Interviewer: The target is a DUF177 domain-containing protein from Actinomycetota, possibly a single domain of it: MRTPERNHGLRIVVSDLLRRPGSQRDEERQAFFDDVAITGSAVGPGDPVRLALHLESVNDGIILTGQATATWTGECRRCLRPVTGILSADLLEVFEPHPAEGETQLLEGAHIDVEPVAREAALLGLPLAPLCRADCPGLCPTCGVDLSDGTCSCAPEVVDHRWAALDELR

The starting antibody Fv, with heavy (HC) and light (LC) chains each numbered sequentially, is: VH: QVQLVQSGAEVKKPGSSVKVSCKASGYNLDEFVANWVRQAPGQGLEWIGQIDPEDGETNYNAKFQGRVTITVDKSTTTAYMELSSLRSEDTAVYFCAGADNEEDPLKLEYWGQGTTVTVSS VL: DIQMTQSPSSLSASVGDRVTITCKASQDIDNDLAWYQQKPGKAPKFLIYYAHFPHWGVPDRFSGSGSGTDFTLTISSLQPEDFATYFCQQLESPPVTFGQGTKLEIK

The two are predicted to dock like this:
């Protein structure tokens, strides 16, 4: 029974490399995920995680290096506006017949599966608390106006009054 | 899990034919290259031939060319090997062996249990 | 056709011994060599491919080495279940050819 076509190309056949130690090959792939998300940001299911891969055969396996890139979306942690950006993660993986748990990847016969590599790289590259800009002033806690667009006449009592009151309690 | 299950033992007279079956399960038929290998009593392994199930292309050991036919039935995921004009020296255990065509059609990872064919007068 | 010659044809060894089995190809086959284990009455079991990569589930004591024309299967610490006949196979090109086998007897 064949694996669904969407991620078929993420199992890369490496028999040519395994037959010739020290040989190398560059590959390009893309992967789609519906589960690459954290609290502050995500890579959408229609947005590819692009892989630029360098594969090198060594005596007991395959070394994968390269870069994963993807467009992410999220909300500014201060003003809640939609934000988007590019994540980029460096890749370094070793595929071997008897992998060390948590350190190396399984070489399955004469192929490697780069789907887990792409997923992990994208997850680790996602921003936890993105901003629309580094100095975003956020929203007024009283009226909700976007302070980057203007000012409000709300009394500062919510913020300044509580801070001043703490000073008086010394 | 890939499994190859072969048909049962056969006793044949010289000059007759035998057809051995090999049913594959847990394997994508489009990627399954069926190989046949035999082993005479107390002897080593001898490759008979193979078939690519996608286009039906066969490749036979020259020793058997003209006497062997390897076929596949995609609807039942079953490969067959028919050997004609049997002689006493064809007495052997006949194995089917499967290879992943995408990786390497000669890498014989999966083996059936073997089918004993005895040719006696 | 590529001829595969194994040596020795048989050997006896004790549990815990390091044993080596050699296979020689009649021409350069790069790393295109596989090893099989066969116990009496059973089908061959795939062990090593491309000269030195272990198949899934093969114990660490089995290793393969060599390239070109000369290849070696090593069992680093022989176990009782390793009693079997071992075959090499070239993976370079059809017709598929096997070595004649090496029978390993445990003493």
């Amino acid at each position: 029974m064949r694996t669904p076509e969407r991620n078929h190309g993420l199992r890369i056949v490496v028999s040519d490399l395994l037959r010739r130690p020290g040989s190398q090959r560059d590959e390009e792939r893309q992967a789609f995920f519906d589960d690459v998300a954290i609290t502050g940001s995500a890579v959408g299911p229609g947005d590819p995680v692009r892989l630029a891969l360098h594969l090198e055969s060594v005596n007991d396996g395959i070394i994968l290096t390269g870069q994963a890139t993807a467009t992410w979306t999220g909300e500014c942690r201060r003003c809640l506006r939609p934000v988007t950006g590019i994540l980029s993660a460096d890749l370094l993986e070793v595929f071997e017949p008897h992998p060390a748990e948590g350190e190396t990847q399984l070489l399955e016969g004469a192929h490697i599966d780069v789907e887990p590599v792409a997923r992990e790289a994208a997850l680790l590259g996602l921003p936890l608390a993105p901003l629309c800009r580094a100095d975003c002033p956020g929203l007024c806690p009283t009226c909700g106006v976007d302070l980057s667009d203007g000012t409000c006449s709300c009394a500062p009592e919510v913020v300044d009054h509580r801070w001043a009151a703490l000073d008086e309690l010394r | 899990q890939v499994q190859l299950v072969q048909s049962g033992a056969e006793v044949k007279k010289p000059g007759s034919s035998v057809k051995v079956s090999c049913k594959a399960s847990g394997y994508n038929l489009d990627e399954f290259v069926a190989n046949w290998v035999r082993q005479a009593p107390g002897q080593g392994l001898e490759w008979i031939g193979q078939i690519d199930p996608e286009d039906g292309e066969t490749n036979y050991n020259a020793k058997f060319q003209g006497r062997v036919t390897i076929t596949v039935d995609k609807s039942t995921t079953t490969a067959y090997m028919e050997l004609s004009s049997l002689r006493s020296e064809d007495t052997a255990v006949y194995f089917c062996a499967g290879a992943d065509n995408e990786e390497d059609p000669l890498k014989l990872e999966y083996w059936g249990q073997g089918t004993t064919v005895t040719v006696s007068s | 056709d590529i001829q595969m010659t194994q040596s020795p044809s048989s050997l006896s060894a004790s549990v815990g011994d390091r044993v080596t089995i050699t296979c020689k190809a009649s021409q350069d086959i790069d790393n295109d060599l596989a090893w099989y284990q066969q116990k009496p009455g059973k089908a061959p079991k795939f062990l090593i491919y491309y000269a030195h990569f272990p198949h899934w589930g093969v114990p660490d004591r089995f290793s393969g080495s060599g390239s070109g024309t000369d290849f070696t299967l090593t069992i680093s610490s022989l176990q009782p279940e390793d009693f079997a006949t071992y075959f090499c196979q070239q993976l370079e090109s059809p017709p598929v050819t096997f070595g004649q086998g090496t029978k390993l007897e445990i003493k």

Designer: Every structure here, and every verdict on whether binding rises, falls or holds, is computed rather than measured.

Interviewer: What happens with HC Glu103 to Val, in CDR-H3, together with LC Tyr49 to Phe, in the framework?

Designer: Predicted binding is improved, and this variant becomes the template. Val103 gives up the glutamate's hydrogen bonds to target His111 and the Ala110 backbone, keeps the backbone bond to Ser15, and packs against Val13. Phe49 still rests on target Gly109, without the tyrosine's hydrogen bond. Nonpolar packing may suit this patch, but neither mutation can be credited alone.

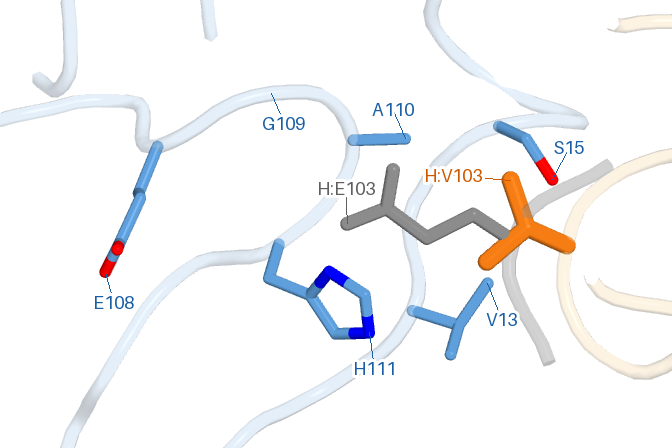
HC Glu103 to Val, with the old side chain gray, the new one orange, and target residues including Val13, Ser15, Ala110 and His111 blue. Dashes in these pictures mark polar contacts in a single prediction; the discussion ignores those that don't recur across predictions.

Interviewer: And LC Tyr50 to Gln, in CDR-L2?

Designer: It is predicted to bind far worse. The tyrosine lies against Ser15, Leu18 and Arg19 on a target helix, and with glutamine no reliable bound arrangement emerges. A flexible polar chain probably cannot replace that broad ring.

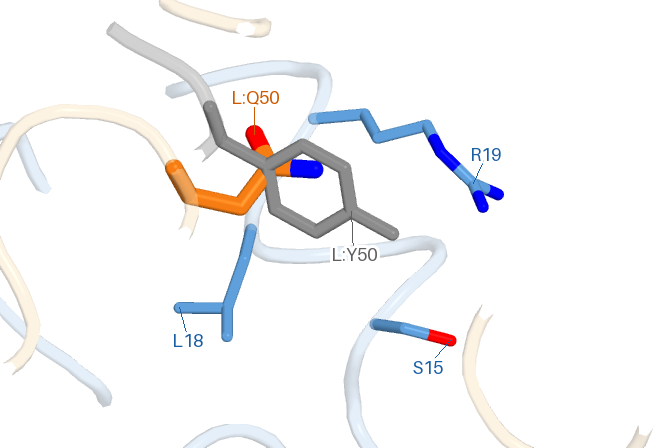
LC Tyr50 to Gln, with target Ser15, Leu18 and Arg19.

Interviewer: What about LC Phe53 to Ile, in the same loop?

Designer: That scores below the template. Phenylalanine packs against target Leu18, Asp60 and Leu107, whereas isoleucine only grazes them. Being hydrophobic seems insufficient without the reach to fill this space.

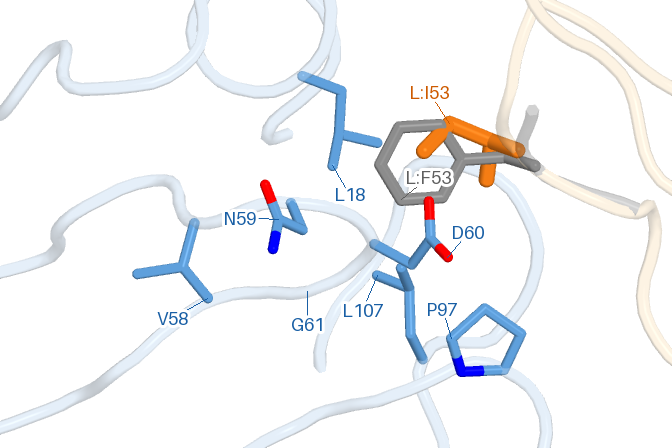
LC Phe53 to Ile, with target Leu18, Asp60, Pro97 and Leu107.

Interviewer: How does HC Val103 to Thr fare alongside LC Leu91 to Met, in CDR-L3?

Designer: The pair is expected to reduce affinity. Thr103 retains valine's contacts and adds target Ala110. Leu91 only brushes target Arg19, and methionine makes no lasting contact. These small shifts don't explain the drop, and either mutation could be responsible.

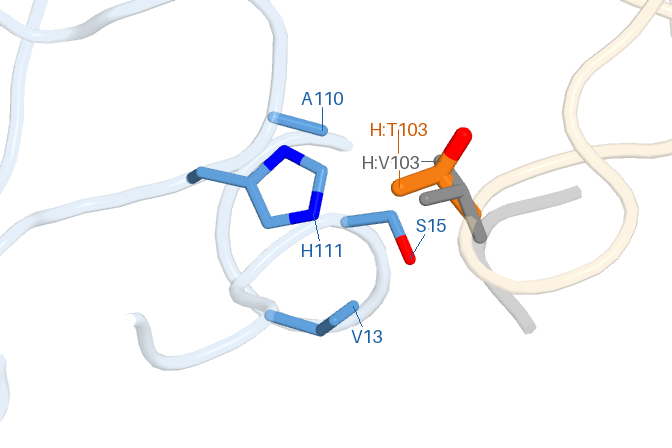
HC Val103 to Thr, with target Val13, Ser15, Ala110 and His111.

Interviewer: Suppose the mutation is LC Phe53 to His?

Designer: Predicted binding is sharply reduced. Histidine touches target Leu18 and hydrogen-bonds to its backbone, but loses the packing on Asp60 and Leu107. The smaller, more polar ring apparently covers too little for that bond to compensate.

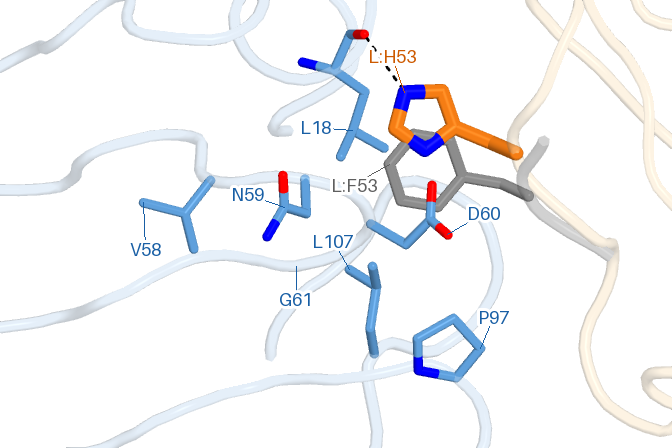
LC Phe53 to His, with target Leu18, Asp60 and Leu107.

Interviewer: And LC Phe53 to Trp?

Designer: This is expected to enhance affinity, and it becomes the template. Tryptophan keeps phenylalanine's partners on the target, extends to Gly61 and Pro97, and hydrogen-bonds to the Leu18 backbone. Nearby, LC Phe49 gains packing on target Leu18 and Ala110. Since histidine also bonds to that backbone, the wider coverage is the likelier advantage.

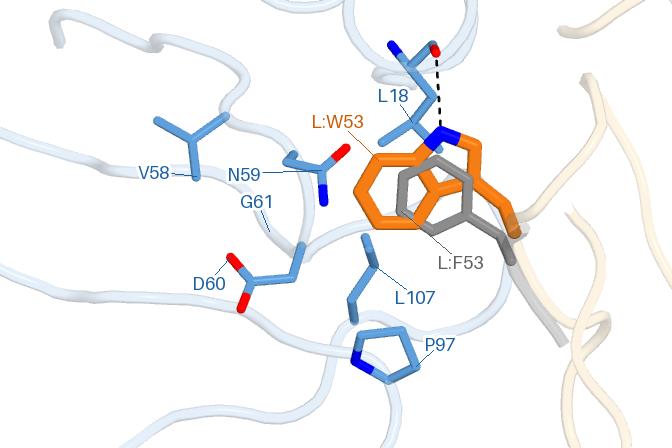
LC Phe53 to Trp, with target Leu18, Asp60, Gly61, Pro97 and Leu107.

Interviewer: What does LC Tyr50 to Trp do?

Designer: It is predicted to impair binding. The ring still meets target Ser15, Leu18 and Arg19 and adds Ala110, while HC Asp104 gains a salt bridge to Arg19. However, HC Val103 loses its backbone bond to Ser15, and LC Phe49 loses Ala110. The extra bulk may displace its neighbors, so Tyr50 stays.

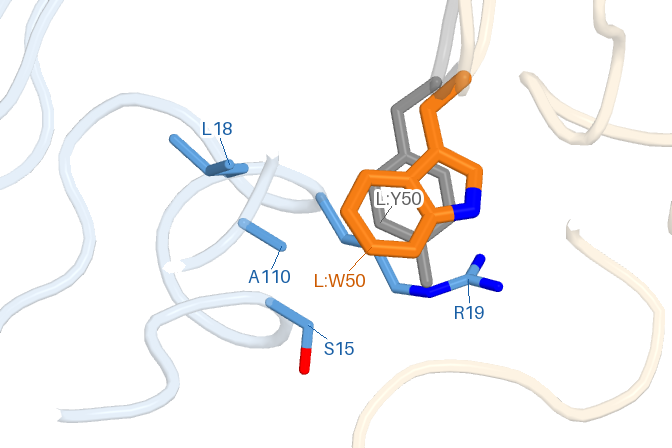
LC Tyr50 to Trp, with target Ser15, Leu18, Arg19 and Ala110.

Interviewer: What about HC Val103 to Leu?

Designer: The variant is predicted to bind worse. In the current template, valine packs on target Ala110 and makes the backbone bond to Ser15. Leucine loses both and leans on Val13 instead. Its longer side chain may hold the loop out of bonding position.

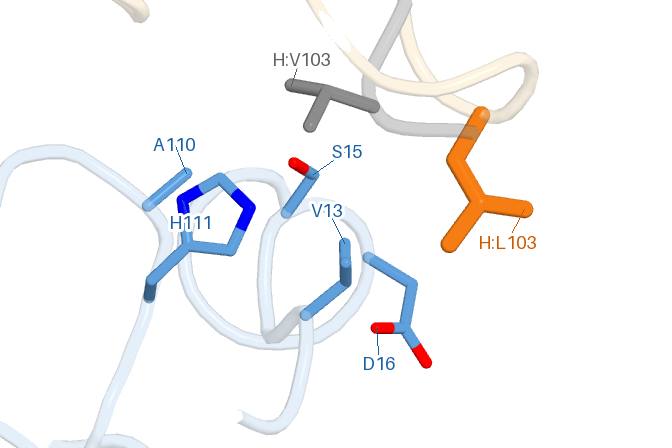
HC Val103 to Leu, with target Val13, Ser15 and Ala110.

Interviewer: Take LC Pro54 to Thr with LC Trp56 to Leu, both in CDR-L2.

Designer: Predicted binding is essentially unchanged, so the template stands. Position 54 trades packing on target Pro97 for a hydrogen bond to His98. Leu56 touches target Leu106 as tryptophan does, and LC Phe49 loses Ala110. Each mutation could be neutral, or their effects could cancel.

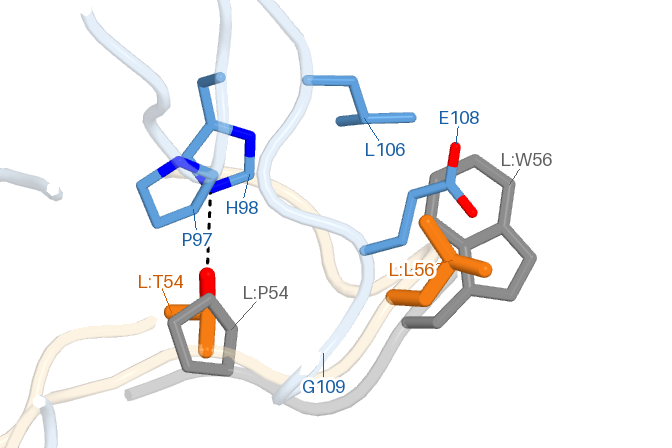
LC Pro54 to Thr and Trp56 to Leu, with target Pro97, His98 and Leu106.

Interviewer: In CDR-L1, how does LC Asp30 to Glu compare?

Designer: It scores level with the template and is not kept. Both acids form a salt bridge with Arg20 in a target loop, whose flexible side chain can presumably accommodate either length.

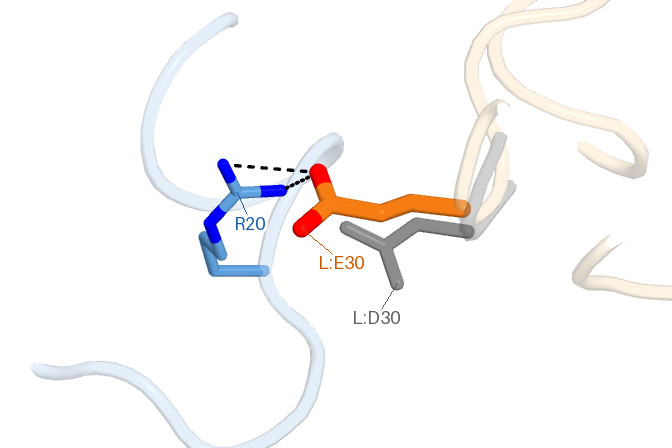
LC Asp30 to Glu, with target Arg20.

Interviewer: And LC Asp30 to Tyr?

Designer: Predicted affinity hardly moves. The salt bridge disappears and tyrosine only skims target Arg20, which suggests the charge pair contributes little overall.

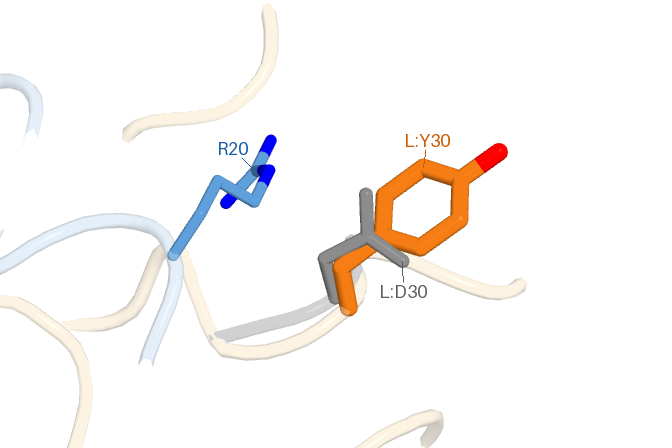
LC Asp30 to Tyr, with target Arg20.

Interviewer: What about LC Asp30 to Asn?

Designer: This is predicted to bind about as well as the template. Asparagine has a similar shape without the charge, and rests against target Arg20 with no salt bridge. The position looks tolerant, and Asp30 remains.

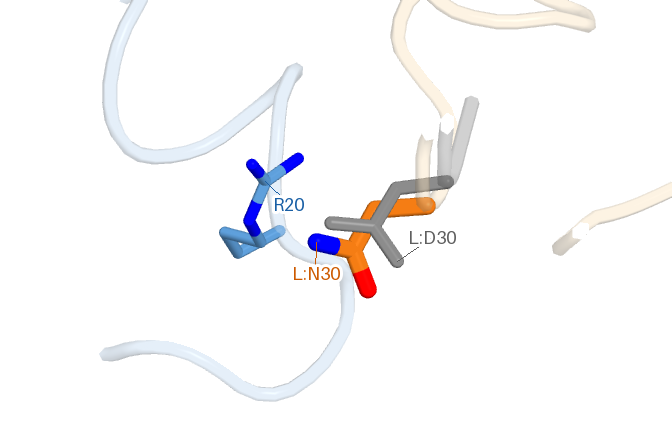
LC Asp30 to Asn, with target Arg20.

Interviewer: What comes of LC Trp56 to Pro?

Designer: The mutation is predicted to improve binding and joins the template. Contact shifts from target Leu106 to Glu108 and Gly109, further along the same loop. A compact, rigid proline may fit closely there or steady the binder's backbone.

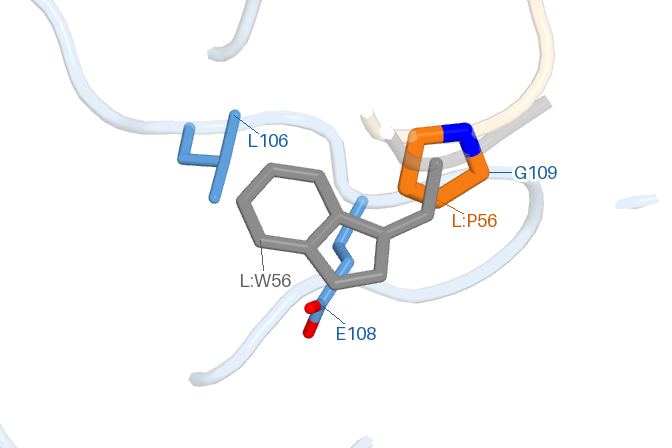
LC Trp56 to Pro, with target Leu106, Glu108 and Gly109.

Interviewer: And LC Phe49 to Tyr combined with LC Trp53 to Asn?

Designer: That scores far below the template, and no dependable complex is modelled. In the template, Phe49 covers target Leu18, Gly109 and Ala110, while Trp53 spans Leu18, Asn59 to Gly61, Pro97 and Leu107. Losing tryptophan is the likelier cause, since smaller residues fare poorly there and the starting design docks with Tyr49, but this variant cannot separate the two.

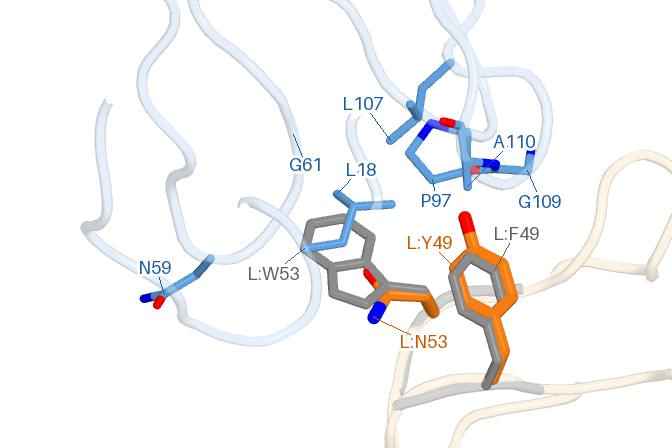
LC Trp53 to Asn and Phe49 to Tyr, laid onto the template's pose, with target Leu18, Pro97, Leu107 and Gly109.

Interviewer: What about HC Pro53 to Ala, in CDR-H2?

Designer: Predicted binding stays about the same, and the mutation is not adopted. Neither residue makes sustained contact with the target, which probably explains the indifference.

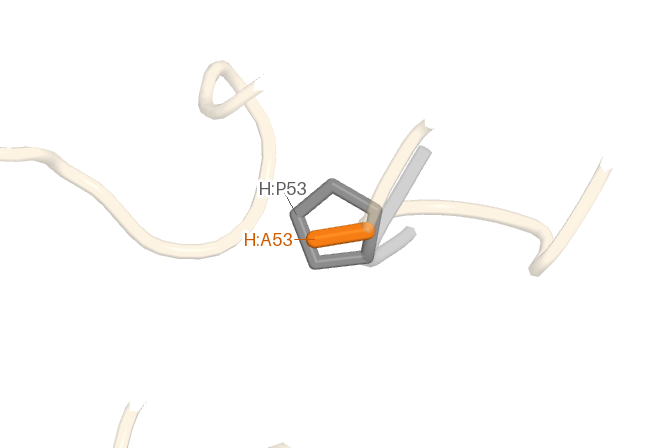
HC Pro53 to Ala, with no target residue near enough to draw.

Interviewer: Which design is best overall?

Designer: The one carrying HC Glu103 to Val with LC Tyr49 to Phe, Phe53 to Trp and Trp56 to Pro. It is predicted to bind far better than the start, with moderate confidence in the modelled interface.

Its sequence is: VH: QVQLVQSGAEVKKPGSSVKVSCKASGYNLDEFVANWVRQAPGQGLEWIGQIDPEDGETNYNAKFQGRVTITVDKSTTTAYMELSSLRSEDTAVYFCAGADNEVDPLKLEYWGQGTTVTVSS VL: DIQMTQSPSSLSASVGDRVTITCKASQDIDNDLAWYQQKPGKAPKFLIFYAHWPHPGVPDRFSGSGSGTDFTLTISSLQPEDFATYFCQQLESPPVTFGQGTKLEIK

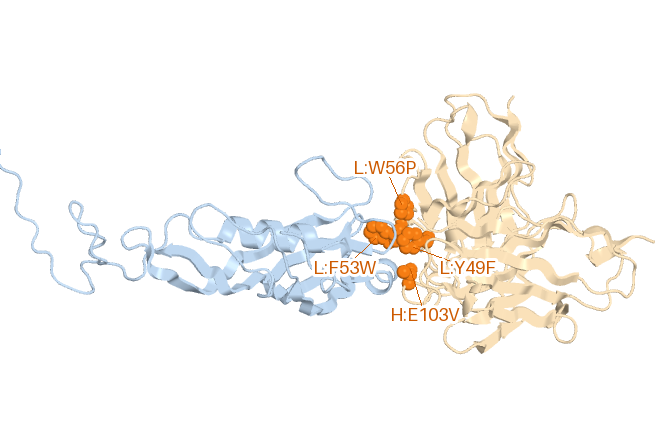
The whole final complex, with the target pale blue, the binder pale orange, and side chains that differ from the start as orange spheres.

Interviewer: So what does this target want from a binder?

Designer: The predictions favor aromatic rings gathered around target Leu18. LC position 53 does best with tryptophan, reaching across to Pro97 and Leu107. LC position 50 prefers tyrosine against the helix bearing Ser15, Leu18 and Arg19. LC Phe49 completes the cluster, though its own contribution is never isolated.

Beside the rings, the predictions favor compact side chains: proline at LC 56 against target Glu108 and Gly109, and valine at HC 103 with its backbone bond to Ser15. LC Asp32 pairs with target Arg19 but is untested, while the LC Asp30 salt bridge to Arg20 appears dispensable. They argue against smaller residues at LC 53, glutamine at LC 50, and extra bulk at LC 50 or HC 103.